The binder covers a mostly helical surface of an archaeal DUF4298 domain-containing protein, where an aromatic patch and a run of small side chains lie among charged and polar residues.

Target: MEVAISDDALPVVKESLEKEILLLRAKIRLAEKEIAVFEDRYNMPSSRFCIEFENGDLGDSQDFFEWWGLLKGLETLKTQLDQAQSVISKW

Starting binder: SKLSPNMSGEEAAIEFYIAILEIGINSPPEEYEEHVEEVIEEFSPYFKNRKALRRIARLLEGVSKELAKALAEELRELLKKIRAKQ

All structures and binding effects here are predicted by computation rather than measured. Each mutant is compared with the template, the best design so far, which is initially the starting binder. Residues are the binder's unless marked as the target's.

## Mutant 1

Q: What does Lys48→Gln/Ile56→Met/Glu61→Gln do?

A: It scores far below the template, with no reliable placement. Loop residues 48 and 61 bond through backbone, whereas Ile56 packs against target Phe65 and Gly69, making its replacement a plausible but unproven cause.

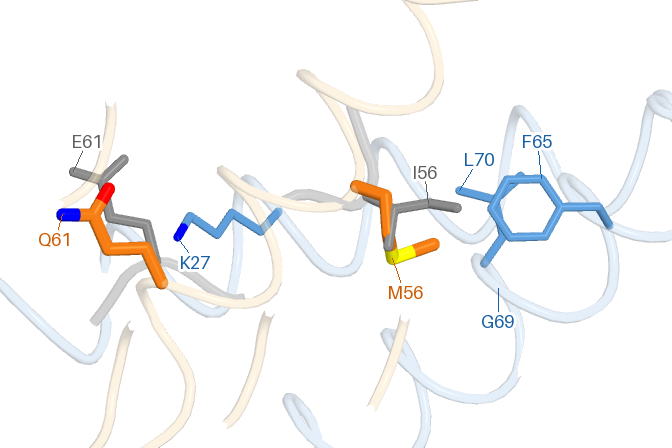
Ile56→Met/Glu61→Gln is overlaid on the template pose (old side chains gray, new orange) near target Lys27, Phe65 and Gly69 (blue). Throughout, dashed lines are the polar contacts of just the one model drawn; the text goes by what most predictions agree on, which may be fewer bonds.

## Mutant 2

Q: How does Leu53→Met fare in helix 3?

A: The modelled interface deteriorates sharply. Leu53 rests against target Phe65, but the mutant's position is too uncertain to explain the loss.

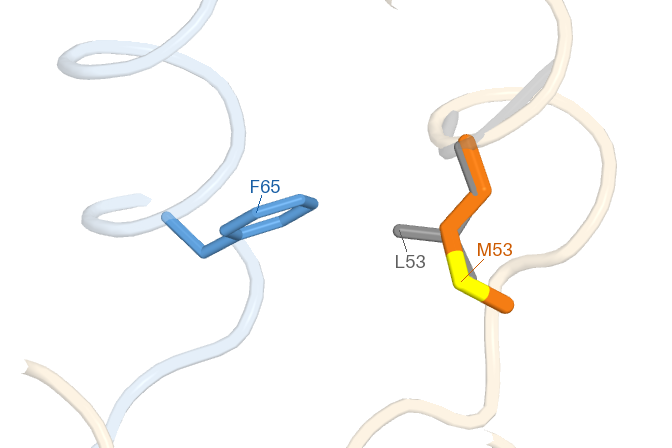
Leu53→Met is overlaid on the template pose beside target Phe65.

## Mutant 3

Q: And Ala13→Ser in helix 1?

A: It greatly underperforms in silico and cannot be placed reliably. Ala13 meets target Phe65 and Trp68, probably too nonpolar a setting for a hydroxyl.

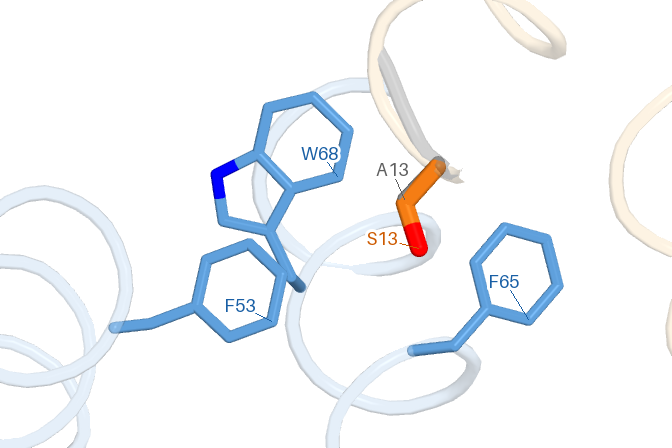
Ala13→Ser is overlaid on the template pose near target Phe65 and Trp68.

## Mutant 4

Q: What follows from Leu59→Arg/Leu71→Ala/Ile82→Phe?

A: Predicted binding falls steeply, leaving the docking uncertain. In the template, Leu59 contacts target Lys27, Ala31 and Leu77, Leu71 meets target Thr76, and Ile82 grazes target Glu54. Lost leucine packing may contribute.

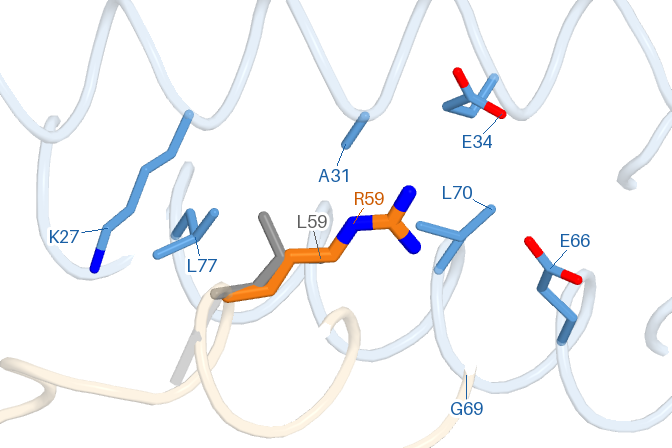
Leu59→Arg is overlaid on the template pose near target Lys27, Ala31 and Leu77.

## Mutant 5

Q: What about Arg55→His/Leu59→Gly/Glu61→Lys?

A: It scores far lower, without a dependable complex. Glycine removes Leu59's packing, and histidine probably forfeits Arg55's salt bridge to target Glu34, though the three effects are inseparable.

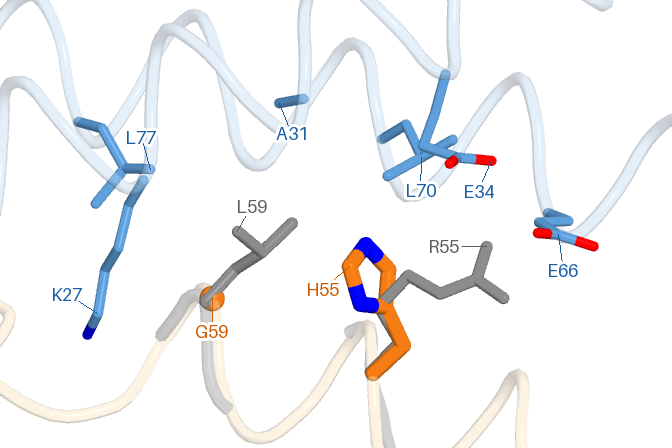
Arg55→His/Leu59→Gly is overlaid on the template pose near target Lys27 and Glu34.

## Mutant 6

Q: How does Ala52→Ile compare in helix 3?

A: It underperforms severely in silico, with no clear docking. Ala52 lies against target Glu66, where a branched side chain may not fit.

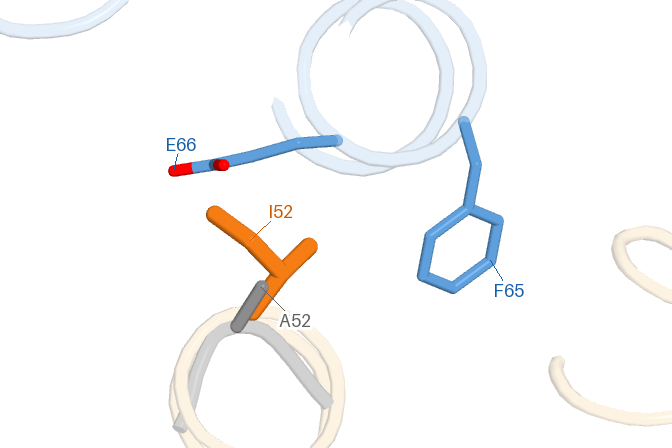
Ala52→Ile is overlaid on the template pose beside target Phe65 and Glu66.

## Mutant 7

Q: What does Glu10→Asn do in helix 1?

A: It is predicted to boost binding greatly and becomes the template. Asn10 still packs against target Phe53 and hydrogen-bonds to that residue's backbone instead of target Gly56's. Ala13 also reaches target Phe53, suggesting a closer fit.

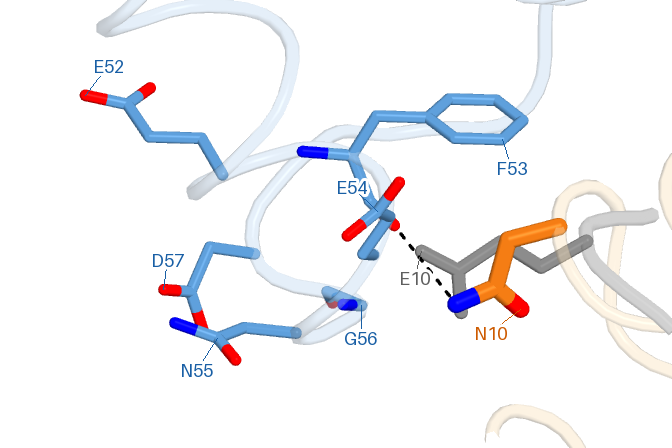
Glu10→Asn is shown with target Phe53 and Gly56.

## Mutant 8

Q: And Phe47→Leu, in a loop?

A: The modelled interface improves, and Leu47 is kept. It gives up packing against target Phe65 and only brushes target Gln62, which hardly explains a gain. A new salt bridge from Glu74 to target Lys72 may compensate.

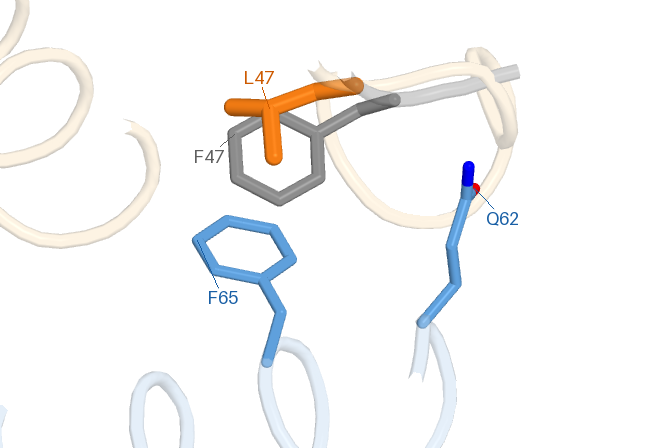
Phe47→Leu is shown with target Gln62 and Phe65.

## Mutant 9

Q: How does Leu53→Phe fare?

A: It scores below the template. The ring adds contact with target Gln62, but Ile56 loses target Phe65 and Arg55 its salt bridge to target Glu66. Rigid bulk may displace these neighbours.

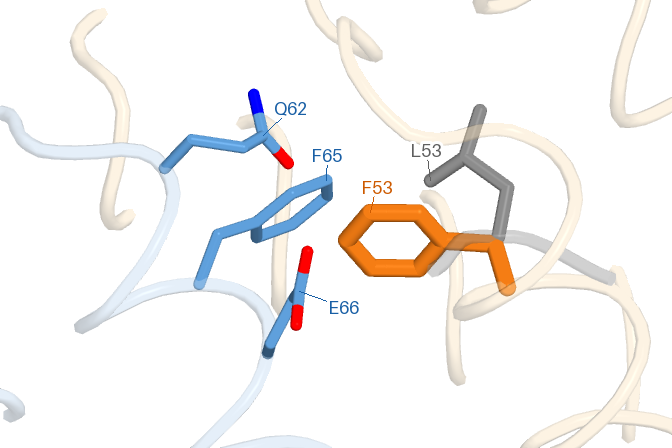
Leu53→Phe appears beside target Gln62, Phe65 and Glu66.

## Mutant 10

Q: What comes of Lys48→Tyr?

A: It is predicted to diminish binding. Tyrosine packs and makes a backbone hydrogen bond with target Gln62, which lysine only grazes. Losing Glu74's bridge to target Lys72 may outweigh this.

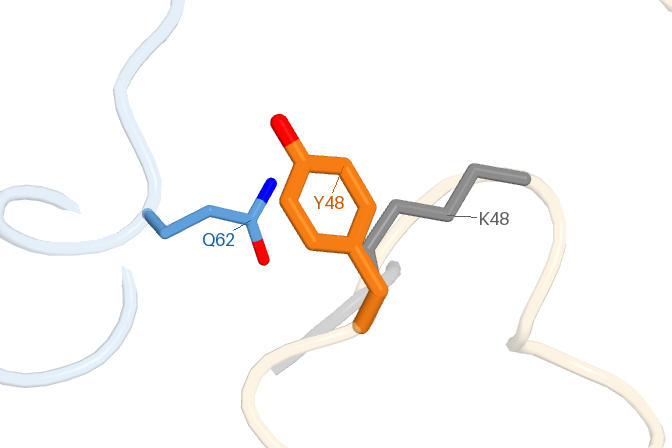
Lys48→Tyr appears beside target Gln62.

## Mutant 11

Q: What about Arg58→Trp in helix 3?

A: It scores about level, so the template stays. Tryptophan adds packing against target Lys27 and Leu30, perhaps offset by Leu59 losing its backbone bond to that lysine.

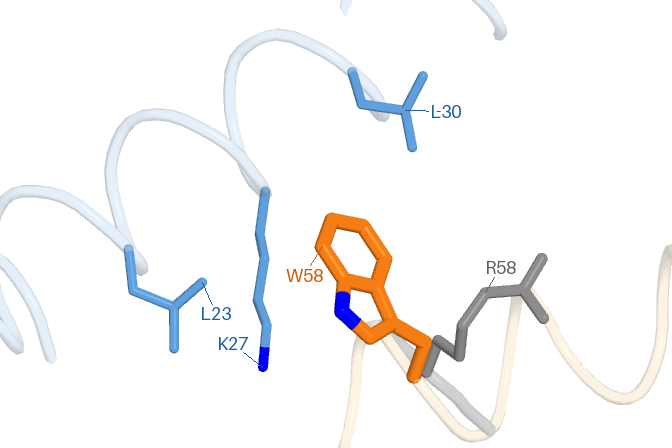
Arg58→Trp is shown with target Lys27 and Leu30.

## Mutant 12

Q: How does Leu67→Gln compare in helix 4?

A: The modelled interface deteriorates drastically, and placement becomes unreliable. Leu67 nestles against target Thr76, Thr79 and Gln80, which apparently favor a nonpolar partner despite their polar groups.

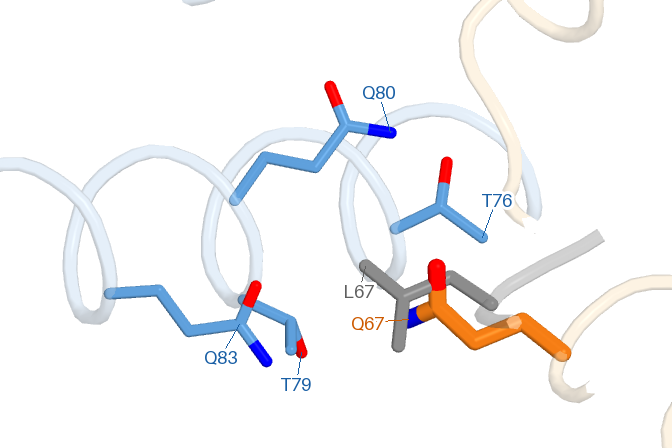
Leu67→Gln is shown with target Thr76, Thr79 and Gln80.

## Mutant 13

Q: What does Leu53→Met do on the present template?

A: It outperforms the template in silico and is carried forward. Methionine keeps the contact with target Phe65, which Leu47 now joins, while Ala13 gains target Phe53 and Trp68. Since this replacement scores far lower in the starting binder, its effect appears to depend on position 10, 47 or both.

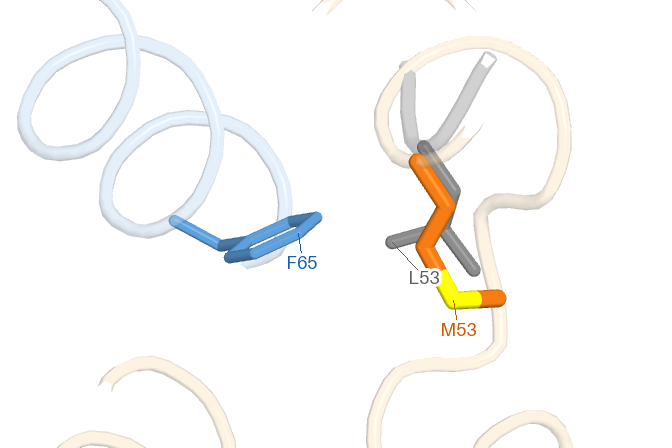
Leu53→Met appears beside target Phe65.

## Mutant 14

Q: What follows from Asn10→Glu?

A: Predicted binding drops sharply. Glutamate still touches target Phe53, but the hydrogen bond to its backbone and Ala13's contact with it vanish, suggesting that these underlie asparagine's advantage.

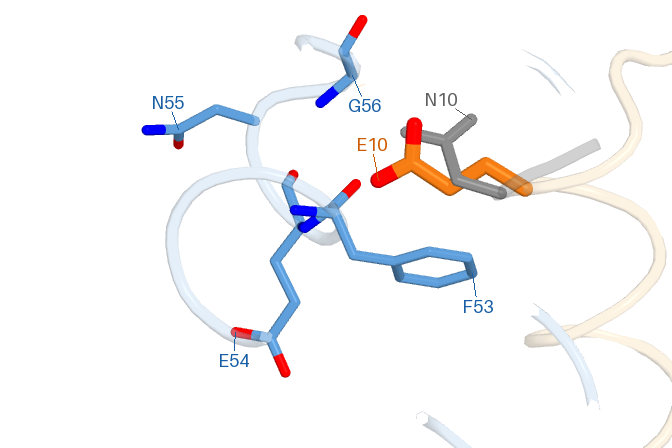
Asn10→Glu is shown with target Phe53 and Gly56.

## Mutant 15

Q: And Glu74→Ile in helix 4?

A: It scores far below the template. Isoleucine makes no lasting target contact. The lost salt bridge to target Lys72 probably matters more than relief from the like charge of target Glu75.

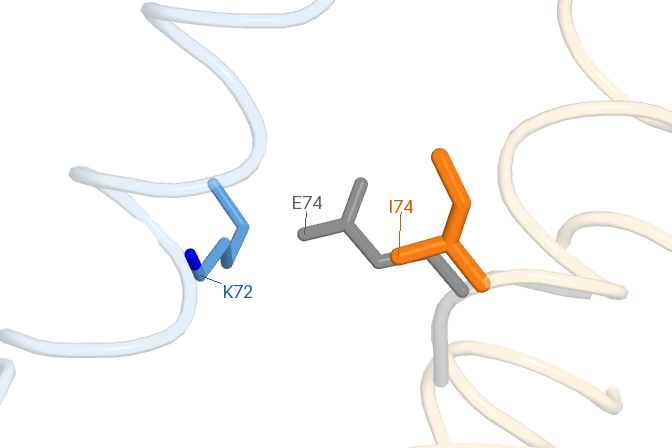
Glu74→Ile appears beside target Lys72.

## Mutant 16

Q: How does Gly9→Leu/Asn10→Glu/Leu71→Gln fare?

A: The modelled interface improves, and all three enter the template. In helix 1, Leu9 trades glycine's backbone bond to target Asp60 for packing against target Phe53 and Asp60. In helix 4, Gln71 hydrogen-bonds to target Thr76, which leucine only skims. Together these may outweigh Asn10's lost hydrogen bond, but neither is tested alone.

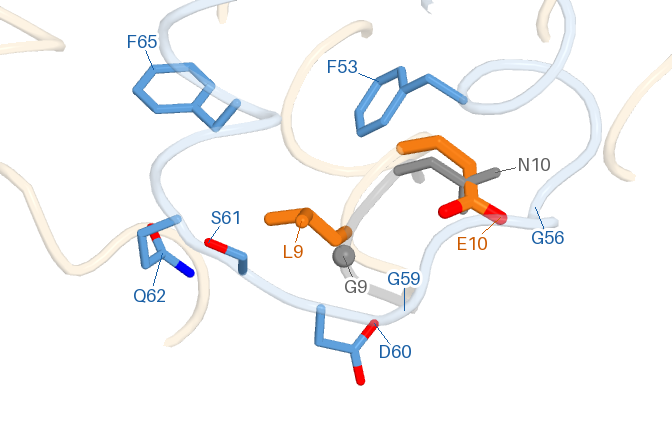
Gly9→Leu/Asn10→Glu is shown with target Phe53 and Asp60.

## Mutant 17

Q: What comes of Glu10→Leu/Leu60→Asn/Gln71→Lys?

A: Predicted binding is essentially unchanged, and the template stays. Leu10 adds contact with target Glu54 and Lys71 forms a salt bridge with target Glu75, while positions 60 and 71 release target Thr76. Gains and losses may cancel.

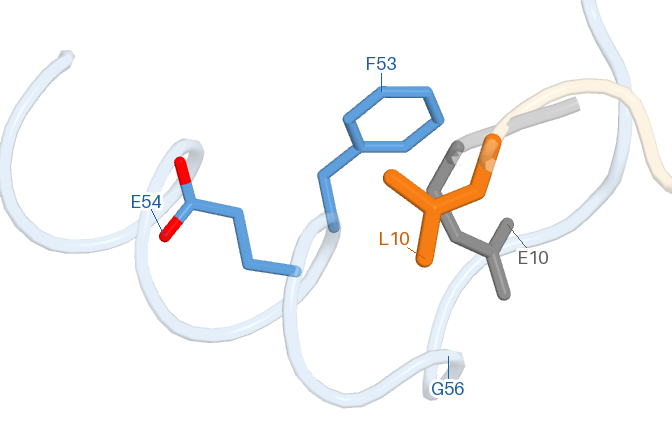
Glu10→Leu appears beside target Phe53 and Glu54.

## Mutant 18

Q: What about Ile56→Val/Glu61→Val/Gln71→Leu?

A: It underperforms heavily in silico, with no trustworthy docking. Val56 offers less to target Phe65 and Gly69, and Leu71 lacks the amide that bonds to target Thr76. Any of the three replacements could contribute.

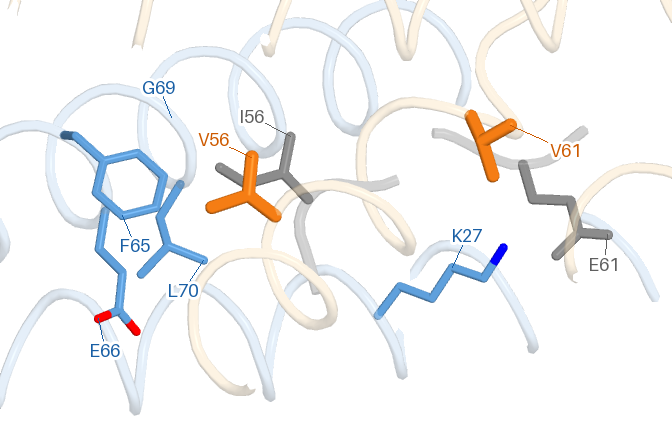
Ile56→Val/Glu61→Val is shown with target Lys27, Phe65 and Gly69.

## Mutant 19

Q: What does Tyr17→Trp do in helix 1?

A: It scores below the template. Tryptophan retains packing along target Trp68, Lys72 and Gly73, but loses hydrogen bonds to target Thr76 and the backbone of target Lys72 and Gly73. Tyrosine's hydroxyl probably makes the difference.

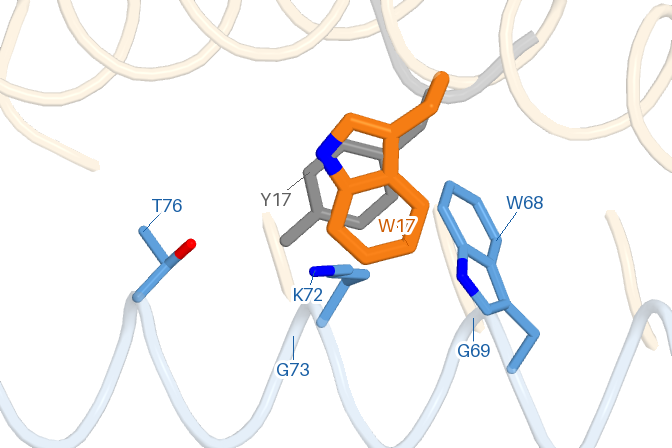
Tyr17→Trp appears beside target Trp68, Lys72, Gly73 and Thr76.

## What the target wants

The best design is mutant 16, which scores far above the start and differs from it by Gly9→Leu/Phe47→Leu/Leu53→Met/Leu71→Gln.

Final binder: SKLSPNMSLEEAAIEFYIAILEIGINSPPEEYEEHVEEVIEEFSPYLKNRKAMRRIARLLEGVSKELAKAQAEELRELLKKIRAKQ

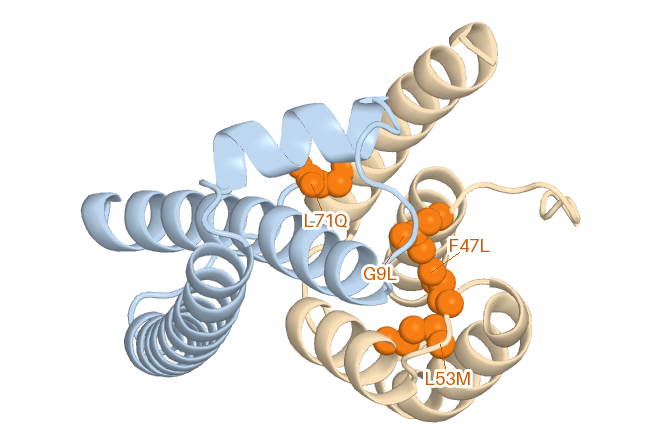
The final complex shows the target in pale blue and the binder in pale orange, with side chains that differ from the start as orange spheres.

The predictions favor closely fitted nonpolar cover for target Phe53, Phe65 and Trp68, supplied by Leu9, Ala13, Ile14, Phe16, Leu47, Ala52, Met53 and Ile56. Around target Thr76, they favor a nonpolar Leu67 alongside hydrogen bonds from Tyr17 and, less certainly, Gln71. Arg55 pairs with target Glu34 and Glu66, while Leu59 covers target Lys27 and Leu77. Asparagine is preferred to glutamate at position 10 as a single change, though glutamate is accommodated alongside Leu9 and Gln71.

The predictions disfavor polar replacements at 13 and 67, added bulk at 52, aromatic rings at 48 and 53, and tryptophan at 17. They also disfavor isoleucine at 74, although Glu74's salt bridge is absent from the final model. Extra contacts alone do not ensure better predicted binding, and a replacement's effect can reverse when the template changes.